# Refining a minibinder against 4-hydroxybenzoyl-CoA thioesterase

The starting design is a 64-residue minibinder whose placement on its target cannot be predicted with confidence. The target is a 4-hydroxybenzoyl-CoA thioesterase from Planctomycetota, possibly one domain of the protein.

Target sequence: MSCTFKTTRRVEFHETDMAGIVHFANFYKYMEQAEHEYFRSLGLTIVDKQADGSIIGWPRVSAQCSFESPAYYGDLLEIRLNIERIGVKSLTMEYDLWRGKTKIARGRMKTVCCQFTHGSPMQSIAIPEWMLLKFEASMDQAE

Starting design: GTLPVVLIRKGTKVTVRAKGSFPTNEEEKAALLAVLAIVRALRANPGIKRVKILLDFEREEANQ

This is the structural model for those sequences.
Amino acid sequence: MSCTFKTTRRVEFHETDMAGIVHFANFYKYMEQAEHEYFRSLGLTIVDKQADGSIIGWPRVSAQCSFESPAYYGDLLEIRLNIERIGVKSLTMEYDLWRGKTKIARGRMKTVCCQFTHGSPMQSIAIPEWMLLKFEASMDQAE
Amino acid sequence: GTLPVVLIRKGTKVTVRAKGSFPTNEEEKAALLAVLAIVRALRANPGIKRVKILLDFEREEANQ
Repeated sequence: MSCTFKTTRRVEFHETDMAGIVHFANFYKYMEQAEHEYFRSLGLTIVDKQADGSIIGWPRVSAQCSFESPAYYGDLLEIRLNIERIGVKSLTMEYDLWRGKTKIARGRMKTVCCQFTHGSPMQSIAIPEWMLLKFEASMDQAE
Repeated sequence: GTLPVVLIRKGTKVTVRAKGSFPTNEEEKAALLAVLAIVRALRANPGIKRVKILLDFEREEANQ
């Protein structure tokens, strides 16, 4: 099954309720970890200090998740990340979470490329062209 | 450094394969922009319907 990036996460006890079921809010944390691992796999970070001292960041503007089956303490979740869309200033990523053959959840997050210098308001910017190439190449290598 | 770029064509699909090792972020960014210029020229060609990009860029660890 093709995806832009794939990783795994073990469910830990503090993420579950009394029945051993993952509290829904933790799925956003699982998706965030997959996003960070994806950026690192490209040699990027989500907080990238530039040579001129400015910072490129990726604040989220929307996040959503639908839940299909419970995940339990001790489950090993496979998290599949796909880039749904590369906009001029934004990335939209989809996440599919699986336990073996069981679909657990599907998420979608939109982030915006922003630049700021400390003490100044953050402004959205077009995704730098050199970053665009890294995102596009990773999508081409996904079969 | 040198930036070897190989174009591999199969019909209307072109694969751009680029490999390089760079000591600084600035040199890597310049190389990425050079590859991007090639990709854009290929995408502007009406006989080419798909451009696939394969990057193998490494960073020399100068101060770690």

Nothing here is measured: all structures and outcomes are computed predictions. Each trial mutates the running best, initially the starting design, and is compared with it.

## Trial 1: L32F, R43N and V51N

The binder's Leu32 and Arg43 lie in its first helix, and Val51 in its third strand. None has reliable contacts yet. So, the triple variant versus the running best: the variant is predicted to bind more weakly.

Its placement is also uncertain, so contacts cannot explain the loss. The starting design stays.

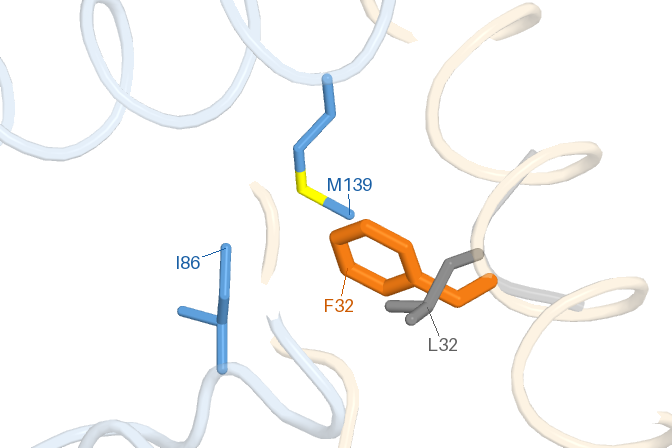
L32F near target Ile86 and Met139, with the old binder laid onto the new pose (old side chain gray, new one orange, target residues blue). These views use one predicted model apiece and draw its polar contacts as dashes; the text goes by what most predictions agree on, which may be fewer bonds.

## Trial 2: L36Y

Binder Leu36, a helix residue with no dependable partners, becomes tyrosine. Assuming the binder acquires L36Y, the complex is expected to be more stable.

The binder now has a defined position, with Tyr36 against the target's helical residues Glu129, Leu132 and Leu133. The broad ring probably supplies an anchor that leucine cannot. L36Y is carried forward.

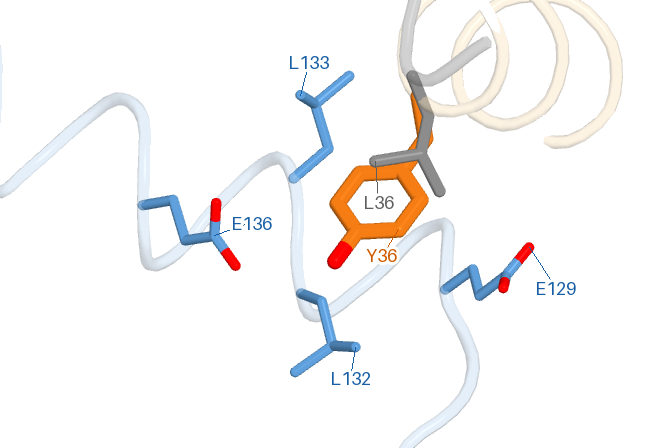
L36Y with target Glu129, Leu132, Leu133 and Glu136.

## Trial 3: E26W

Glu26, in the binder's helix, only grazes target Ala51. With E26W in place, the binder is predicted to underperform the running best.

The binding position becomes uncertain. There may be no pocket here to receive a bulky indole ring, and Glu26 stays.

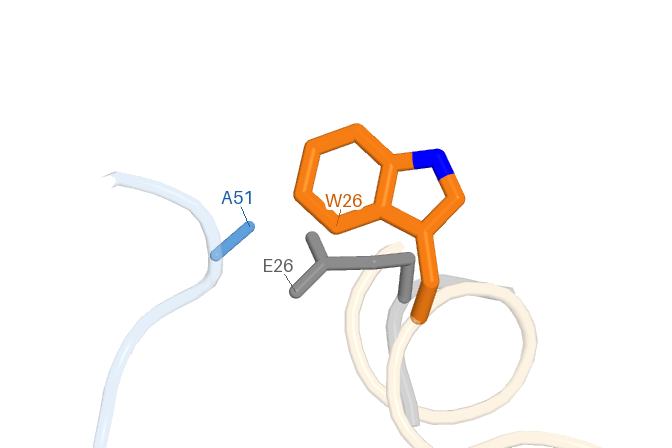
E26W beside target Ala51.

## Trial 4: L32I

Binder Leu32 now rests against target Trp130, Leu133 and Lys134. Following L32I, the modelled complex is far less stable.

No reliable arrangement remains. Isoleucine is as large as leucine but branches closer to the backbone, which may crowd a closely fitting surface. The mutation is dropped.

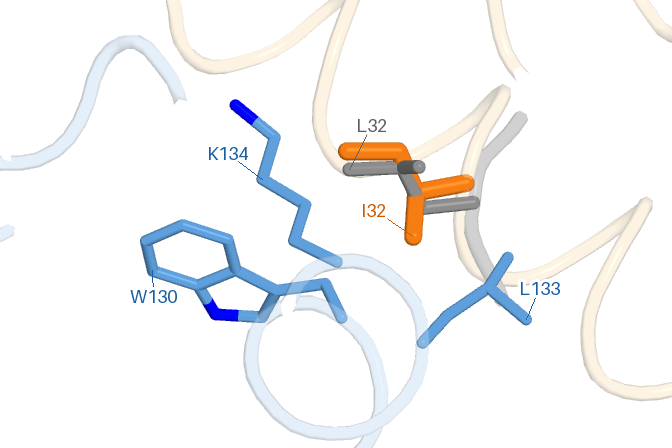
L32I with target Trp130, Leu133 and Lys134.

## Trial 5: L32F

The same leucine, touching target Trp130, Leu133 and Lys134, becomes phenylalanine, this time with no accompanying mutations. The predicted verdict on L32F: a large loss.

The binder again lacks a clear position, suggesting too little room for a rigid aromatic ring. The running best is unchanged.

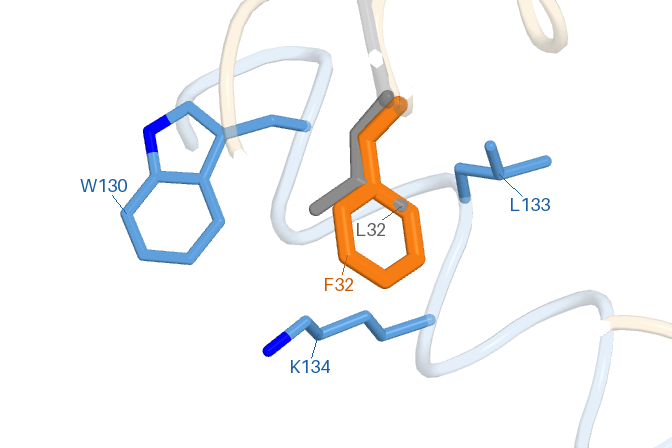
L32F with target Trp130, Leu133 and Lys134.

## Trial 6: R43Y

Arg43, on the binder's helix, forms a salt bridge with target Glu136. The expected effect of R43Y is that binding gets weaker.

The binder sits differently, with Tyr43 just brushing target Pro70. Neutral tyrosine cannot replace the charge pair, which probably helps orient the helix. Arg43 stays.

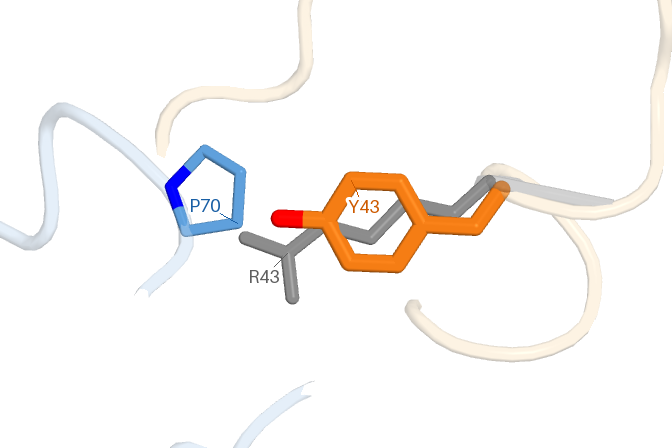
R43Y near target Pro70, with the old binder laid onto the new pose.

## Trial 7: K29G, L32Q and Y36R

In the binder's helix, Lys29 hydrogen-bonds to target Gln50 and lies against Trp130. Leu32 meets target Trp130, Leu133 and Lys134, while Tyr36 covers Glu129, Leu132 and Leu133. So, this variant versus the running best: its predicted binding is far weaker.

It cannot be placed reliably and is discarded. Glycine removes a side chain and tends to loosen helices, while glutamine and arginine bring polar groups to a largely nonpolar patch. Any of these could contribute.

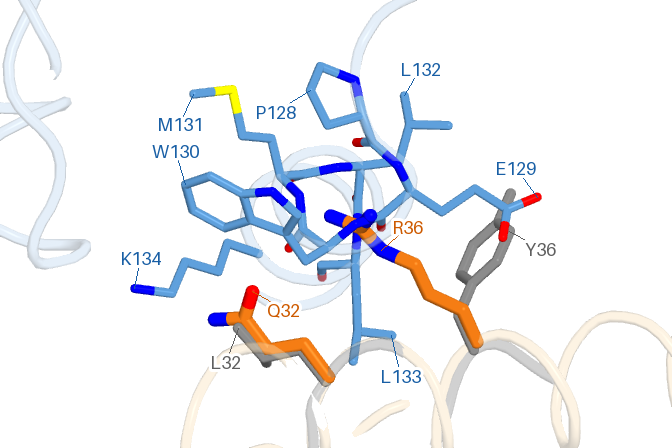
Y36R and L32Q laid onto the earlier design's pose, beside target residues Pro128 through Lys134.

## Trial 8: L32A

Binder Leu32, still against target Trp130, Leu133 and Lys134, has its side chain cut to a methyl group. Assuming the binder acquires L32A, the complex is predicted to be more stable.

Ala32 touches only Trp130, but contacts appear elsewhere. Binder Lys29 forms a salt bridge with target Asp48, Tyr36 reaches target Glu136, and Arg40 settles against target Glu129. A small, helix-friendly residue probably lets the whole helix seat better, which also fits the losses with isoleucine and phenylalanine. L32A is carried forward.

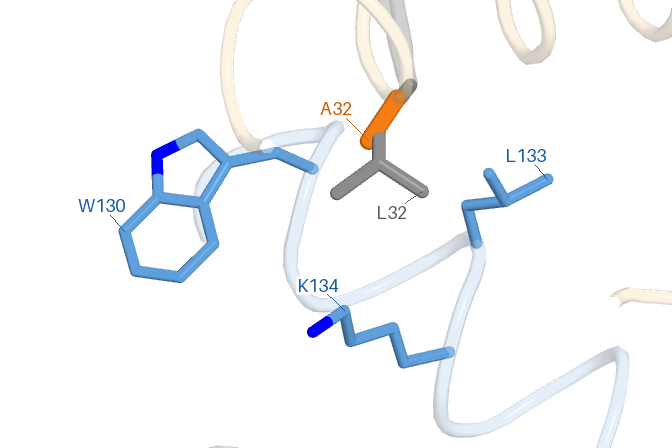
L32A with target Trp130, Leu133 and Lys134.

## Trial 9: R40W, R43F and R50T

The binder's Arg40 and Arg43 in the helix, and Arg50 in the third strand, form salt bridges with target Glu129, Glu136 and Asp140, respectively. With R40W, R43F and R50T in place, the binder is predicted to fall far below the running best.

The variant has no dependable position. Removing three positive charges opposite an acidic surface is a plausible cause, though their separate effects are unknown. The mutations are dropped.

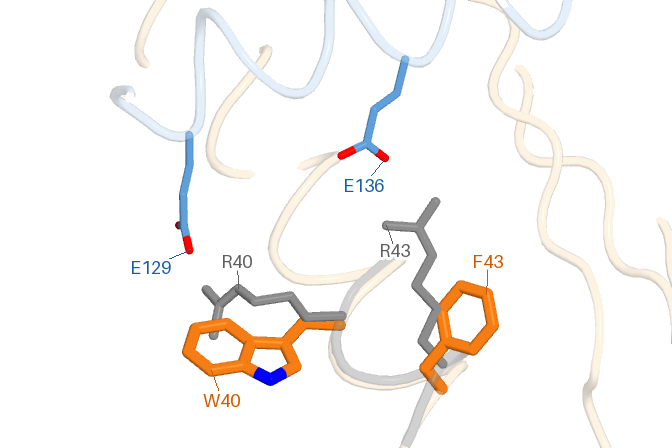
R40W and R43F laid onto the earlier design's pose, beside target Glu129 and Glu136.

## Trial 10: K29I

Binder Lys29 pairs with target Asp48 and leans on Trp130. Following K29I, the computed complex is much less stable.

Ile29 still touches Trp130, but the salt bridge is gone, the binder shifts, and its Leu55 loses contact with target Lys134. Lysine's charged tip seems to hold an alignment on which other contacts depend. Lys29 stays.

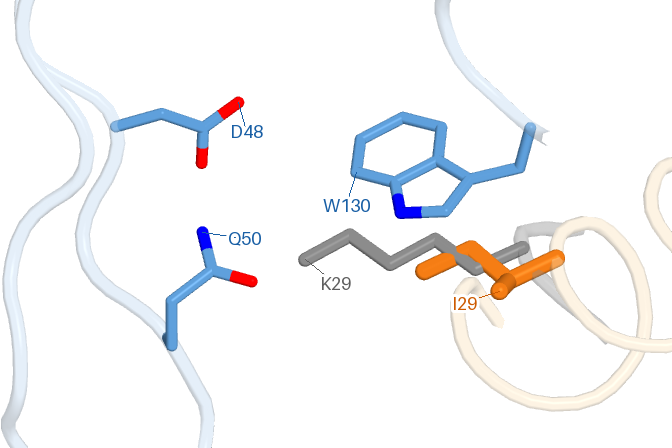
K29I with target Asp48, Gln50 and Trp130.

## Trial 11: P23R, R40K and K52F

Binder Pro23 lies in a loop without lasting target contacts. Arg40 rests against target Glu129 and pairs with its charge, while Lys52, in the third strand, touches target Asp140. The predicted verdict on P23R, R40K and K52F together: a gain.

Lys40 keeps both interactions with Glu129, Phe52 still touches Asp140, and Arg23 finds no regular partner. These unchanged contacts do not explain the gain, and no single mutation can take the credit. All three are carried forward.

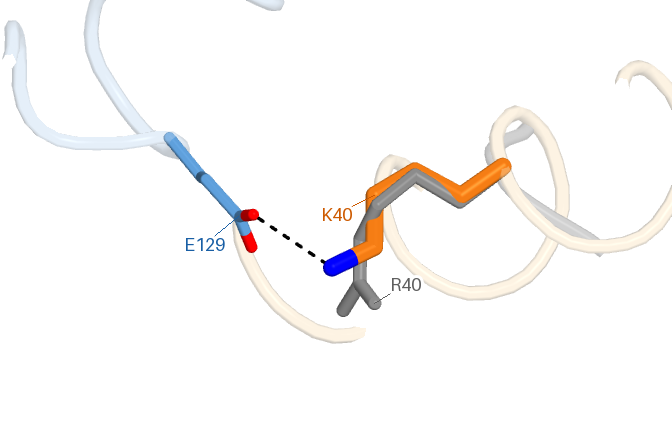
R40K beside target Glu129.

## Trial 12: K29M

Binder Lys29 now combines a salt bridge to target Asp48, a hydrogen bond to Gln50 and contact with Trp130. The expected effect of K29M is that binding gets much weaker.

The binder's placement becomes unreliable. Methionine is long and unbranched like lysine but lacks its amino group. Taken with K29I, this suggests that nonpolar contact alone is insufficient here. Lys29 is retained.

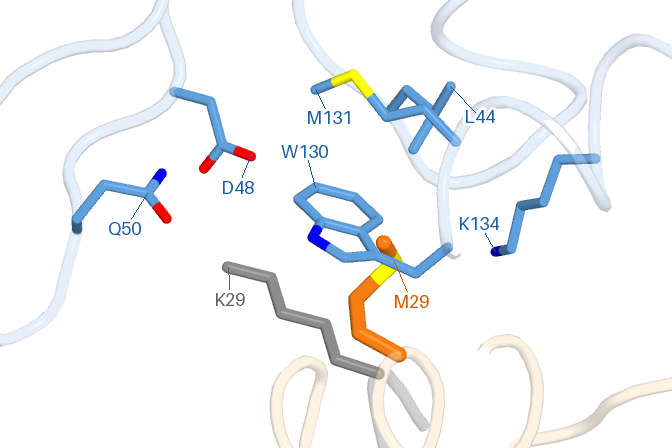
K29M laid onto the earlier design's pose, among target residues including Asp48, Gln50 and Trp130.

## Trial 13: Y36F

Binder Tyr36 lies across target Glu129, Leu132, Leu133 and Glu136, and hydrogen-bonds to Glu136. So, the Y36F variant versus the running best: the variant is predicted to bind more weakly.

Phe36 keeps the first three partners but loses Glu136. Since only the hydroxyl is removed, its hydrogen bond probably adds to the ring's contribution. Tyr36 stays.

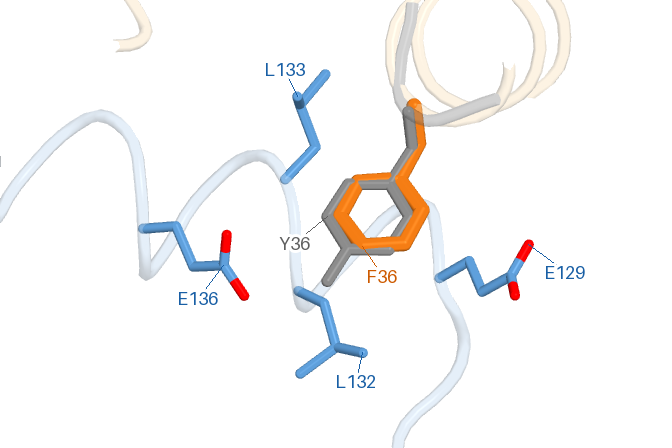
Y36F with target Glu129, Leu132, Leu133 and Glu136.

## Trial 14: P4A

Pro4, in the binder's first strand, has no consistent contact with the target. With P4A in place, the binder is predicted to outperform the running best.

Ala4 has none either, so contacts offer no explanation. Proline lacks a backbone amide hydrogen and often disrupts strands, so alanine may help the binder's own fold. P4A is carried forward.

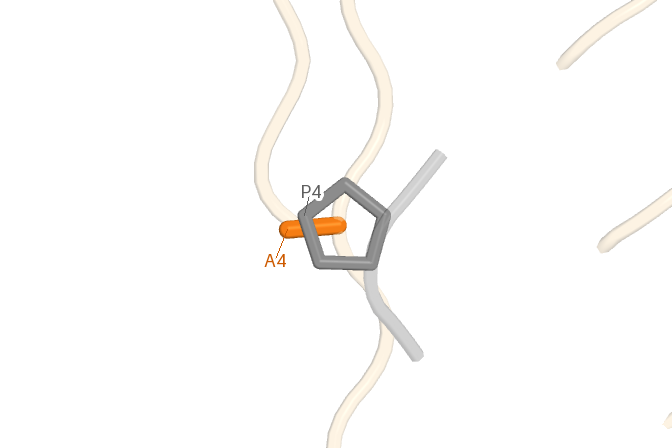
P4A, with no target residue close enough to be drawn.

## Trial 15: F52Y

Binder Phe52 sits against target Asp140. Following F52Y, the modelled complex is about equally stable.

Tyr52 makes the same contact, and its hydroxyl apparently adds nothing useful, unlike the one at position 36. The running best keeps Phe52.

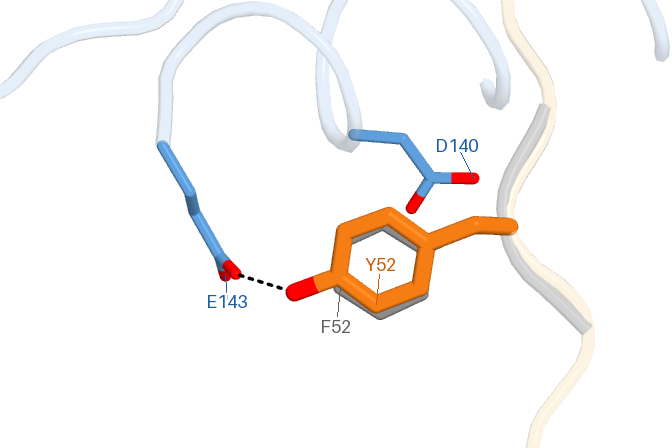
F52Y with target Asp140 and Glu143.

## Trial 16: Y36A, K40R and F52K

Binder Tyr36 covers target Glu129, Leu132, Leu133 and Glu136, hydrogen-bonding to the last. Lys40 lies against target Glu129 in a salt bridge, and Phe52 touches target Asp140. Assuming the binder acquires Y36A, K40R and F52K, the complex is expected to be far less stable.

Ala36 only skims Glu129 and Leu133, and binder Leu33 loses Glu129. Arg40 keeps just the salt bridge. Lys52 still touches Asp140 and adds a salt bridge to target Glu143, while binder Glu28 gains contact with target Lys134. Losing the tyrosine ring is a plausible cause, but the other mutations undo part of an earlier gain, so the effects cannot be separated. The variant is dropped.

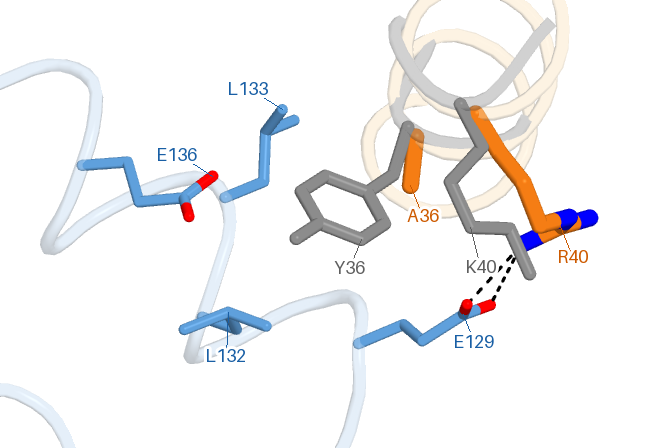
Y36A and K40R with target Glu129, Leu132, Leu133 and Glu136.

## The final design

The overall best comes from trial 14 and carries P4A, P23R, L32A, L36Y, R40K and K52F. It is predicted to bind far better than the start, with a confidently modelled interface.

Final sequence: GTLAVVLIRKGTKVTVRAKGSFRTNEEEKAAALAVYAIVKALRANPGIKRVFILLDFEREEANQ

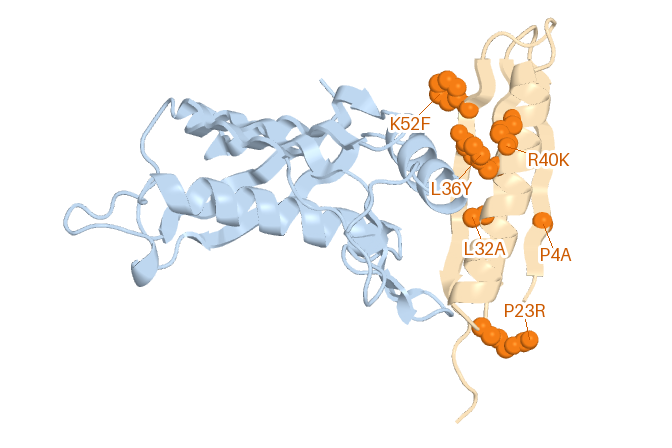
The final complex, with the target pale blue, the binder pale orange and side chains that differ from the start as orange spheres.

## What this target wants from a binder

The predictions favor a binder helix laid across the target's Trp130, Leu132 and Leu133. Tyrosine suits binder position 36, where its ring covers the leucines and its hydroxyl reaches target Glu136. Position 32 does best with alanine, while neighboring Leu33 and Val35 add nonpolar contact.

Around this patch, the predictions favor complementary charges. Binder Lys29 pairs with target Asp48, Lys40 with Glu129, Arg43 with Glu136, Arg50 with Asp140, and Glu28 with Lys134. Single mutations support the need for positive side chains at 29 and 43; the other pairs are not tested alone.

The binder's third strand completes the modelled interface. Ile53 and Leu55 meet target Leu133 and Ala137, the backbone of Ile53 hydrogen-bonds to target Asp140, and Leu54 touches target Gln141. Phenylalanine and tyrosine serve about equally at 52. Away from the interface, alanine is favored over proline at 4.

The predictions argue against isoleucine or phenylalanine at 32, uncharged replacements at 29 or 43, tryptophan at 26, and giving up the tyrosine at 36.